Engineer: The target is the bacterial mRNA interferase RelE, with this sequence: MSYRINIEKTAVKKLKKLPQLEQKRIGKKLRELEQNPRPRDCKKLKGETNLYRIRSGNYRVIYSIQDAELIVLVIRVGHRSSIYE

The starting binder is: DEEEELDRIEDLFIEFMFALRRKRRALRRGDRRRARRYRRLLFEIFRELVRKGLPSDLADNVEEGLRRVDPELYRYLKRFFREAVRRYRRRIQ

A model of the two together, with the target as the first chain:
Amino acid sequence: MSYRINIEKTAVKKLKKLPQLEQKRIGKKLRELEQNPRPRDCKKLKGETNLYRIRSGNYRVIYSIQDAELIVLVIRVGHRSSIYE
Amino acid sequence: DEEEELDRIEDLFIEFMFALRRKRRALRRGDRRRARRYRRLLFEIFRELVRKGLPSDLADNVEEGLRRVDPELYRYLKRFFREAVRRYRRRIQ
Repeated sequence: MSYRINIEKTAVKKLKKLPQLEQKRIGKKLRELEQNPRPRDCKKLKGETNLYRIRSGNYRVIYSIQDAELIVLVIRVGHRSSIYE
Repeated sequence: DEEEELDRIEDLFIEFMFALRRKRRALRRGDRRRARRYRRLLFEIFRELVRKGLPSDLADNVEEGLRRVDPELYRYLKRFFREAVRRYRRRIQ
């Protein structure tokens, strides 16, 4: 069972601004979400949002899971001290 | 573990900032019931941030976001931002 990774436009913009090495590391983690959208190192965030967080070094990726559609939607990518709108 | 505690503070910060976004959206849509639920969530998360301590750079972001989205709640909570930063400083000593 495989999930499709969709990335919101604003998250794409932020991802492209990261150093290339971090882009590759995050890209690898996102491909792993295709097979397992709830890896051991993920955390479900509180609230009514169905949001999850994974880490890549000092960077954080915030995503939602739509199990019925088999979609992972990446909402935010950024440095741990500045990840928000 | 101190690293785990710092990770928890970061998670609470992220949860707070997303709750602000959700409240702002509810207000724009006129969904007062949902906006009240997010105010309660913001308060709950803020209490935990004060208890655990909040790094000054994150505190600035929380304060600015809260002031913009819920100025009434901000006026009530603003005196606690110093306490949150003080507790963080004690934690990292």

Analyst: All structures and binding effects here are computed predictions, and none has been checked by experiment.

Engineer: What does N61T do in the binder's third helix?

Analyst: It is predicted to be tolerated. Threonine is a compact polar substitute for asparagine, but neither version has a reliable placement on RelE, so their contacts cannot be compared. The starting design remains the running best.

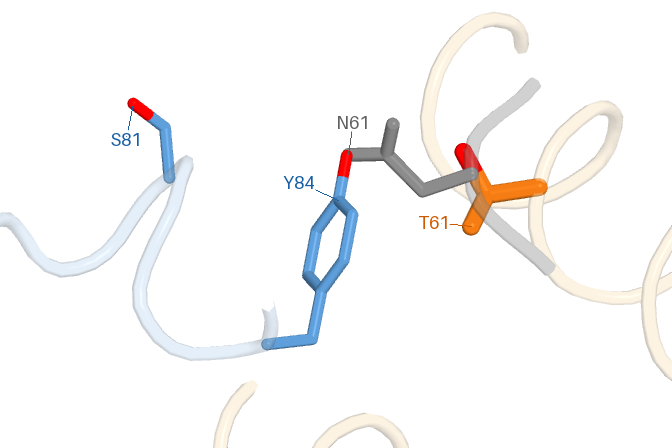
N61T is shown with target S81 and Y84, with the old side chain gray, the new one orange and target residues blue. In every panel, a dashed line is a polar contact in that particular model; the text follows the consensus of the predictions, so the two can differ.

Engineer: What about E10D, I14D and E15R in helix 1, with R34H in helix 2?

Analyst: Predicted binding is reduced. This mutant shortens an acid, puts charge in place of a hydrophobic group, reverses another charge and drops an arginine. With the docking uncertain before and after, no particular contact can be blamed.

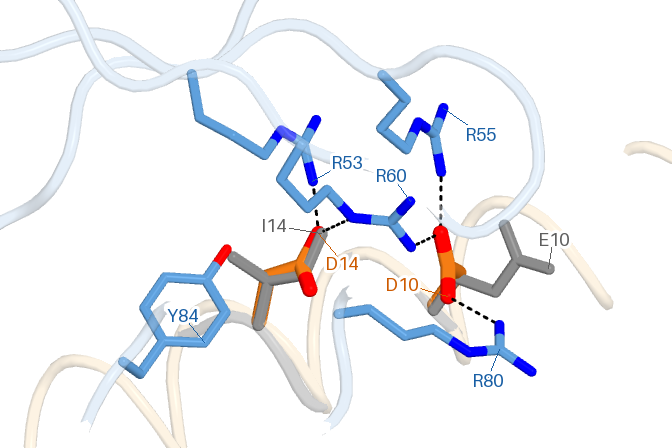
I14D and E10D appear with target R53, R55, R60, R80 and Y84, with the old binder laid onto the new pose.

Engineer: And D7N, E10A, R22K and N61Y together?

Analyst: The modelled interaction gets weaker. Removing acids from helix 1 may be unhelpful against such a basic target, but that is a loose inference, since the binder still has no dependable pose.

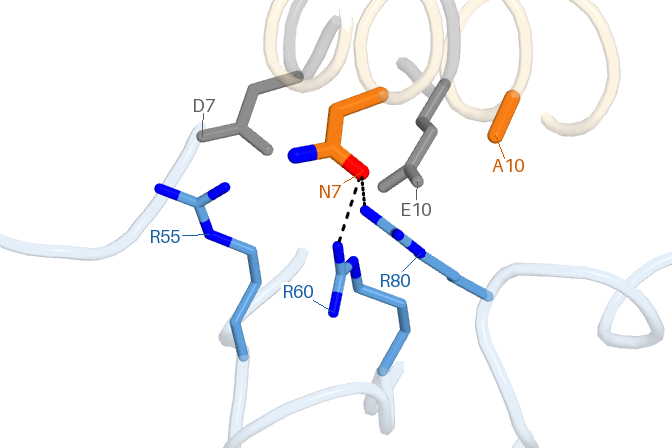
D7N and E10A are shown with target R55, R60 and R80.

Engineer: Does E15K alone matter?

Analyst: Predicted binding is unchanged. Turning this helix 1 residue from negative to positive leaves the placement unresolved, and the mutation is not carried forward.

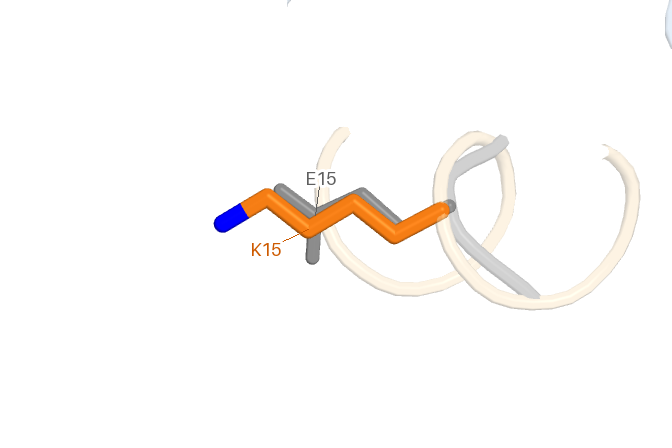
E15K is shown with the old binder laid onto the new pose and no target residue close enough to draw.

Engineer: How does F13Y fare on the same helix?

Analyst: It is predicted to be tolerated. Tyrosine keeps the bulky ring and adds a hydroxyl, which does not settle how the binder sits. Phenylalanine stays in the running best.

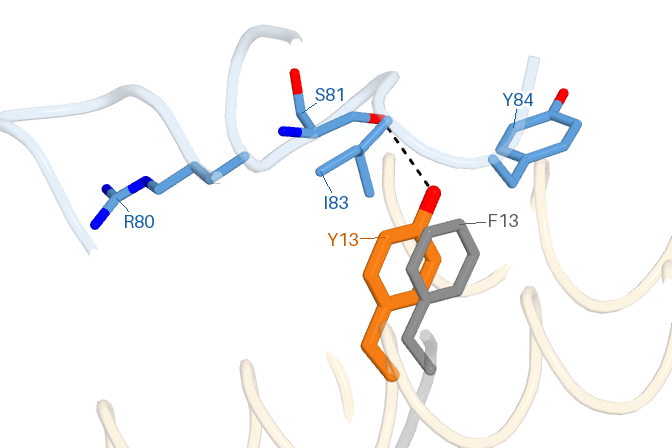
F13Y appears with target R80, S81, I83 and Y84.

Engineer: What happens with R37M in helix 2?

Analyst: The modelled interaction stays about the same. The neutral methionine only grazes target E48, offering little to hold the proteins together, so the starting design stands.

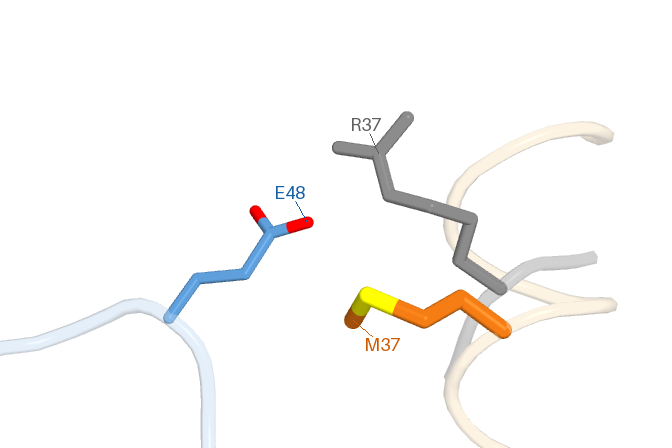
R37M is shown with target E48.

Engineer: And L58M, in the loop before helix 3?

Analyst: Predicted binding is improved, and this mutant becomes the running best. The binder now has a credible pose, with its E10 and D11 facing basic target residues. Methionine is more flexible than leucine, but M58 makes no consistent contact with RelE, so its contacts do not explain the gain.

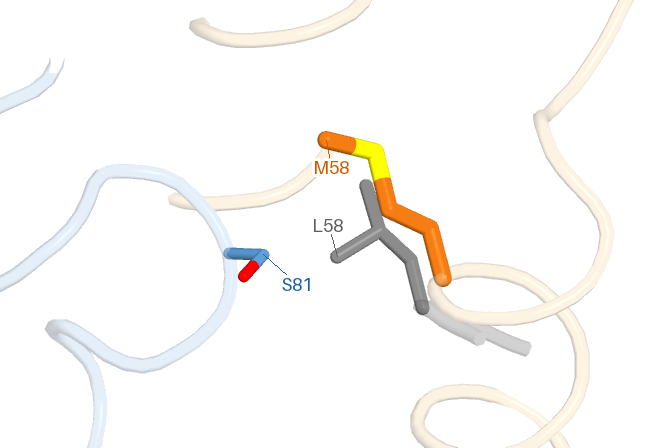
L58M is shown with target S81.

Engineer: On that background, what do E10R, R21E, D57T and N61Q do?

Analyst: They are predicted to be severely damaging, and the pose becomes unreliable. In the running best, binder E10 forms salt bridges with target R60 and R80, so an arginine there would plausibly be repelled. Binder N61 hydrogen bonds to target Y84, while D57 only brushes target S81. R21E might relieve repulsion from target R76, but any such benefit is hidden in the combination.

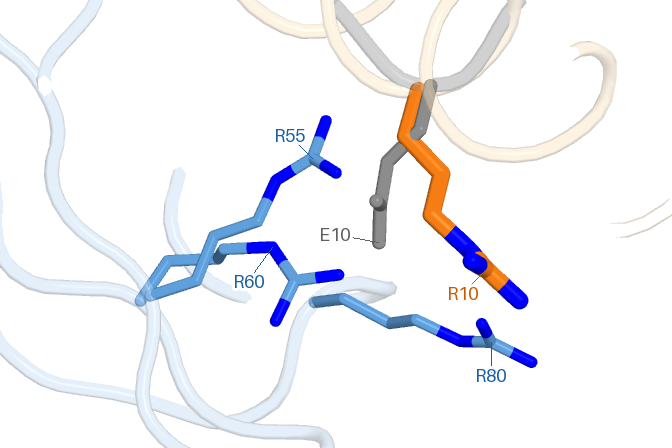
E10R appears with target R55, R60 and R80, with the mutant laid onto the earlier design's pose.

Engineer: What about D11P in helix 1?

Analyst: Predicted binding is reduced, and the docking is again uncertain. Binder D11 forms salt bridges with target K43, R53 and R55. Proline has no charge and also lacks the backbone hydrogen that a helix uses for bonding, so either loss could account for the result.

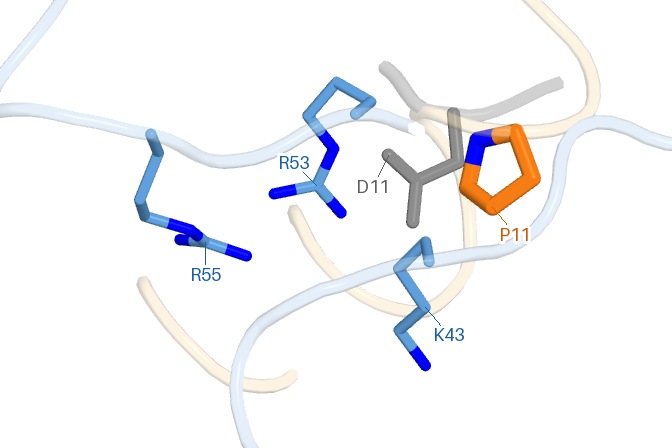
D11P is shown with target K43, R53 and R55.

Engineer: How does the loop respond to D57Y?

Analyst: The mutation is predicted to be tolerated, but is not kept. Like the aspartate, the tyrosine merely skims target S81, so its larger surface goes mostly unused. Binder D11 loses its bridge to target R55 and binder I14 its contact with target L45, at no evident cost.

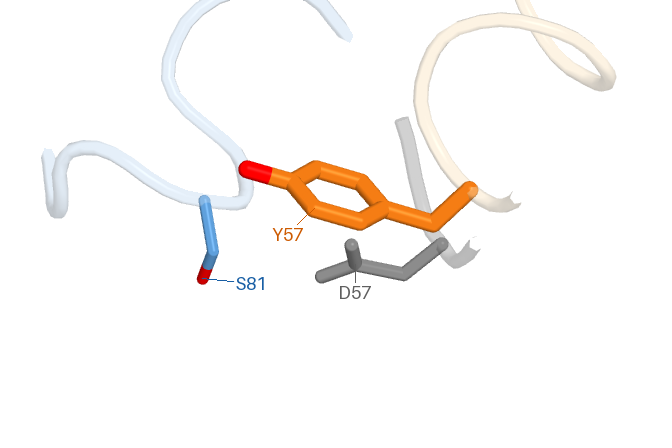
D57Y appears with target S81.

Engineer: What comes of E10K, R21Y, R22K and N61S?

Analyst: The modelled interaction gets much weaker, with no trustworthy pose. Once more a positive residue replaces the glutamate that pairs with target R60 and R80. That is a likely cause, though the mutant also alters binder R22, which bridges to target E48, and binder N61, which bonds to target Y84.

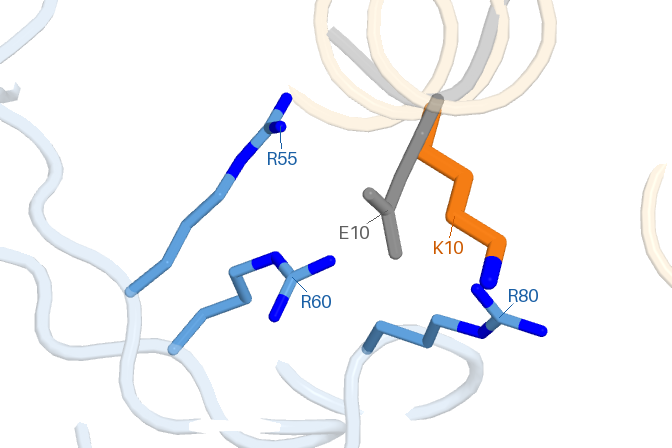
E10K appears with target R55, R60 and R80, with the mutant laid onto the earlier design's pose.

Engineer: And F13A by itself?

Analyst: Predicted binding is greatly improved, so F13A joins L58M in the running best. Alanine still rests against target Y84, as phenylalanine does. Nearby, binder I14 moves from target L45 to I62, binder F18 reaches target I75, and binder D11 meets target L45, although some contacts with target R55 go. The ring may have hindered helix 1 from seating, which would also fit the lack of benefit from tyrosine.

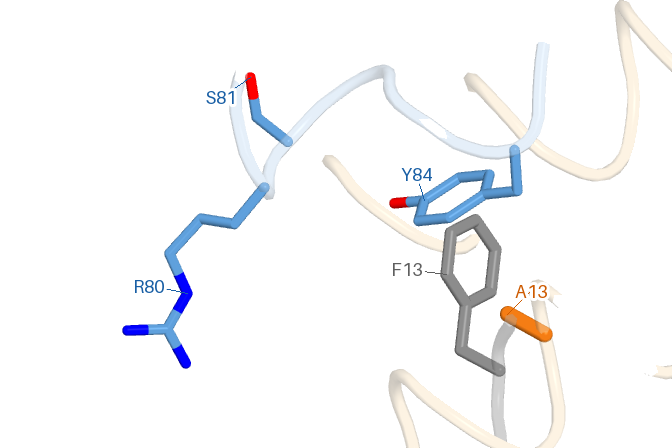
F13A is shown with target R80, S81 and Y84.

Engineer: What does D11N do to this design?

Analyst: It leaves predicted binding unchanged and is not adopted. The neutral amide gives up salt bridges to target K43 and R53, while still lying against K43. Binder E4 and D7 pick up bridges to K43, and D7 also to R53, so neighbouring acids appear to compensate.

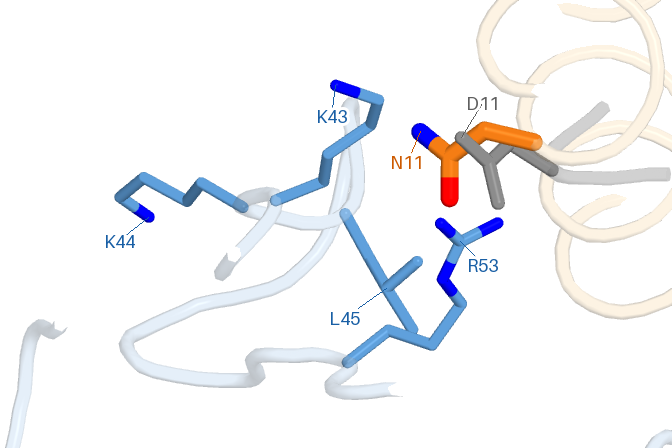
D11N appears with target K43, K44, L45 and R53.

Engineer: What about D7Y, I14M, M17Y and R21Y, all on helix 1?

Analyst: Together they are predicted to be strongly damaging, and the pose shifts. Binder position 7 trades salt bridges with target R55 and R80 for simple packing on R55. Position 14 keeps target I83 and meets R60, but loses I62 and Y84. Position 21 loses hydrogen bonds to the target backbone at Y84 and E85. Binder Y17 adds contact with target I83, but the extra aromatic surface apparently cannot repay those losses.

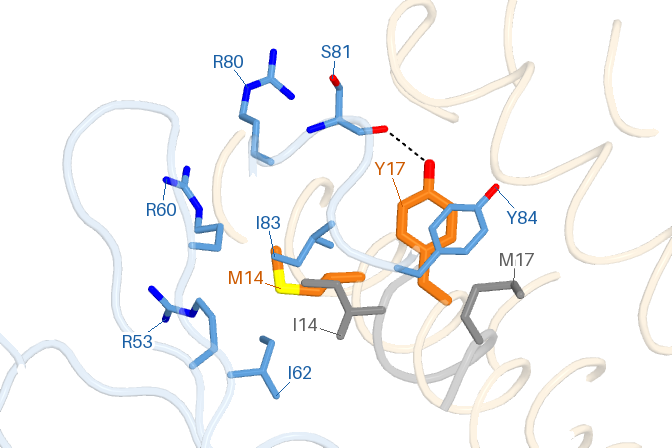
I14M and M17Y are shown with target R53, R60, I62, R80, S81, I83 and Y84.

Engineer: And D7Y with I14V, R21D and R22K?

Analyst: Predicted binding is sharply reduced, and the binder no longer docks convincingly. Tyrosine removes the charge that pairs with target R55 and R80, and valine has less reach toward target I62, I83 and Y84. Aspartate cannot donate the hydrogen bonds that binder R21 makes, though lysine retains the charge facing target E48. The individual costs cannot be separated.

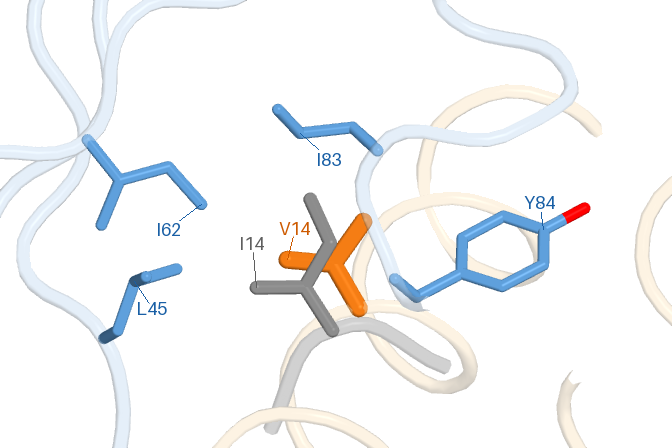
I14V appears with target L45, I62, I83 and Y84, with the mutant laid onto the earlier design's pose.

Engineer: How does M17H do alone?

Analyst: The modelled interaction gets weaker. Histidine keeps the packing against target Y84 and even adds a hydrogen bond to its backbone. However, binder D11 loses contact with target L45, binder R21 its bond to target E85, and binder V62 its packing on target Y84. Those losses may outweigh the new bond and a new bridge from binder R34 to target E48.

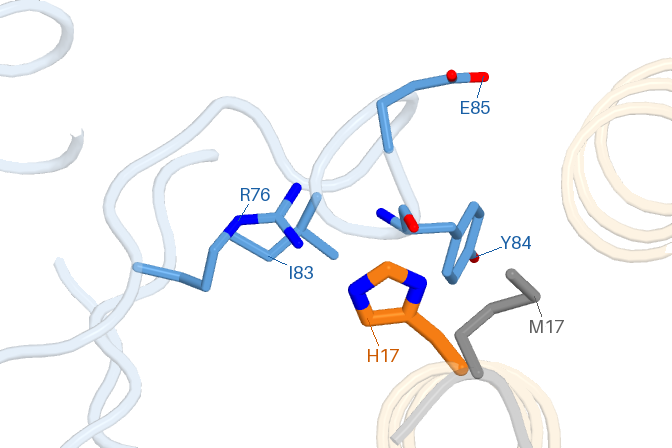
M17H is shown with target R76, I83, Y84 and E85.

Engineer: What if D11N, E15S, M17H and N61T are combined?

Analyst: That is predicted to be highly advantageous, and all four enter the running best. The pose shifts, and binder N11 hydrogen bonds to target R53 and the K44 backbone. The small S15 keeps glutamate's bond to the target K46 backbone, H17 lies against target Y84, and position 61 switches its hydrogen bond from the target S81 backbone to Y84. Binder E4 and D7 also gain bridges to target K43.

Engineer: Does E15S deserve the credit?

Analyst: No mutant isolates it. On their own, D11N and N61T are predicted to be tolerated, the latter in the starting design, and M17H to be damaging. The serine could be decisive, or these side chains may suit the shifted pose only together.

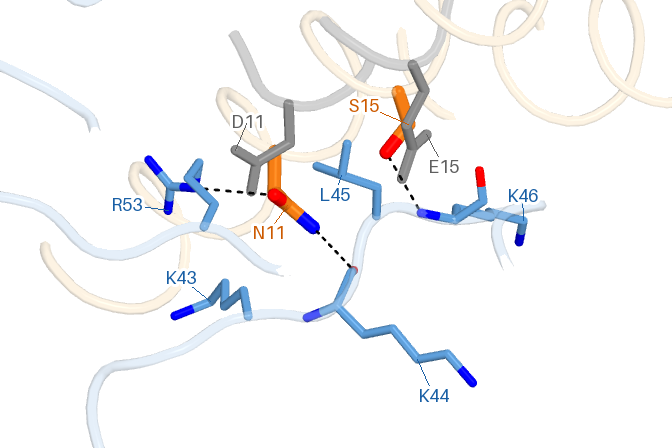
D11N and E15S appear with target K43, K44, L45, K46 and R53.

Engineer: From there, what do R8K, N11D, H17N and T61F do?

Analyst: Predicted binding is unchanged, so none is kept. Binder position 8 lets go of target K43, and D11 bridges to target R53 but lacks the bond to K44. Binder N17 bonds to the target backbone at Y84 and E85, while F61 packs against both without threonine's hydrogen bond. Binder D7 leaves target K43 for R60 and R80. These exchanges seem to balance.

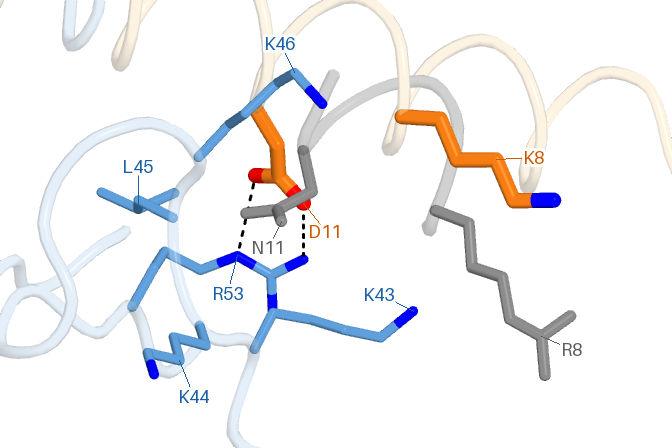
N11D and R8K are shown with target K43, K44, L45, K46 and R53.

Engineer: What about Y76R in the binder's fourth helix?

Analyst: It is predicted to be tolerated, which fits a position where neither side chain steadily touches RelE. Binder M58 loses its packing against target Y84 without a clear penalty, and the running best stays as it is.

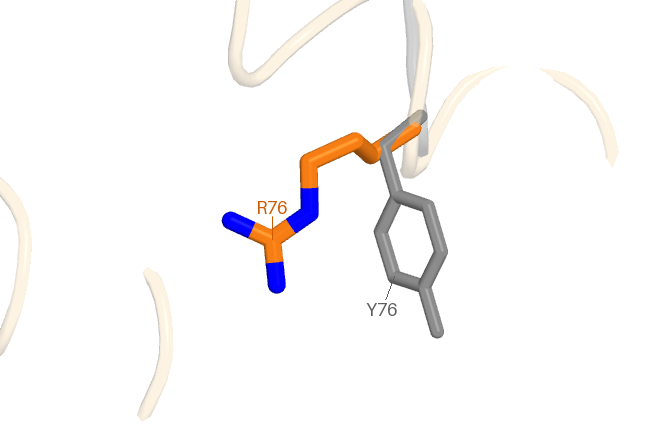
Binder Y76R is shown with no target residue close enough to draw.

Engineer: Which design is best overall?

Analyst: The one carrying D11N, F13A, E15S, M17H, L58M and N61T. It has a confidently modelled interface and far better predicted binding than the start. Its sequence is: DEEEELDRIENLAISFHFALRRKRRALRRGDRRRARRYRRLLFEIFRELVRKGLPSDMADTVEEGLRRVDPELYRYLKRFFREAVRRYRRRIQ

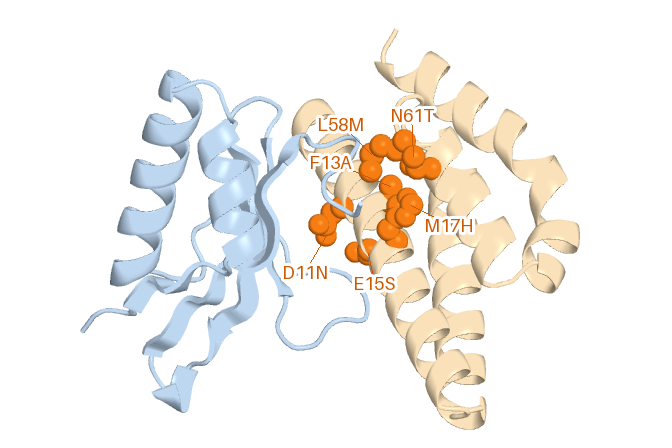
The whole final complex shows the target in pale blue and the binder in pale orange, with side chains that differ from the start as orange spheres.

Engineer: So what does RelE want from a binder?

Analyst: The predictions favor a helix with an acidic stretch followed by a hydrophobic patch. Binder E4, D7 and E10 meet the basic cluster of target K43, R53, R55, R60 and R80. Binder I14 covers target I83, and F18 lies against target L45, L51 and I62. Around them, the favored choices are asparagine or aspartate at 11, a small alanine at 13 and, within the best combination, a serine at 15 that bonds to the target backbone.

On one flank, binder H17, M58 and T61 gather around target Y84, though histidine is favored only in combination. On the other, binder R22 pairs with target E48, and binder E48 with target K46. The predictions argue against proline at 11 and a bulky ring at 13. Less directly, since the evidence comes from combined mutations, they also disfavor positive charge at 10, tyrosine at 7, and replacing the isoleucine at 14 or the arginines at 21 and 22.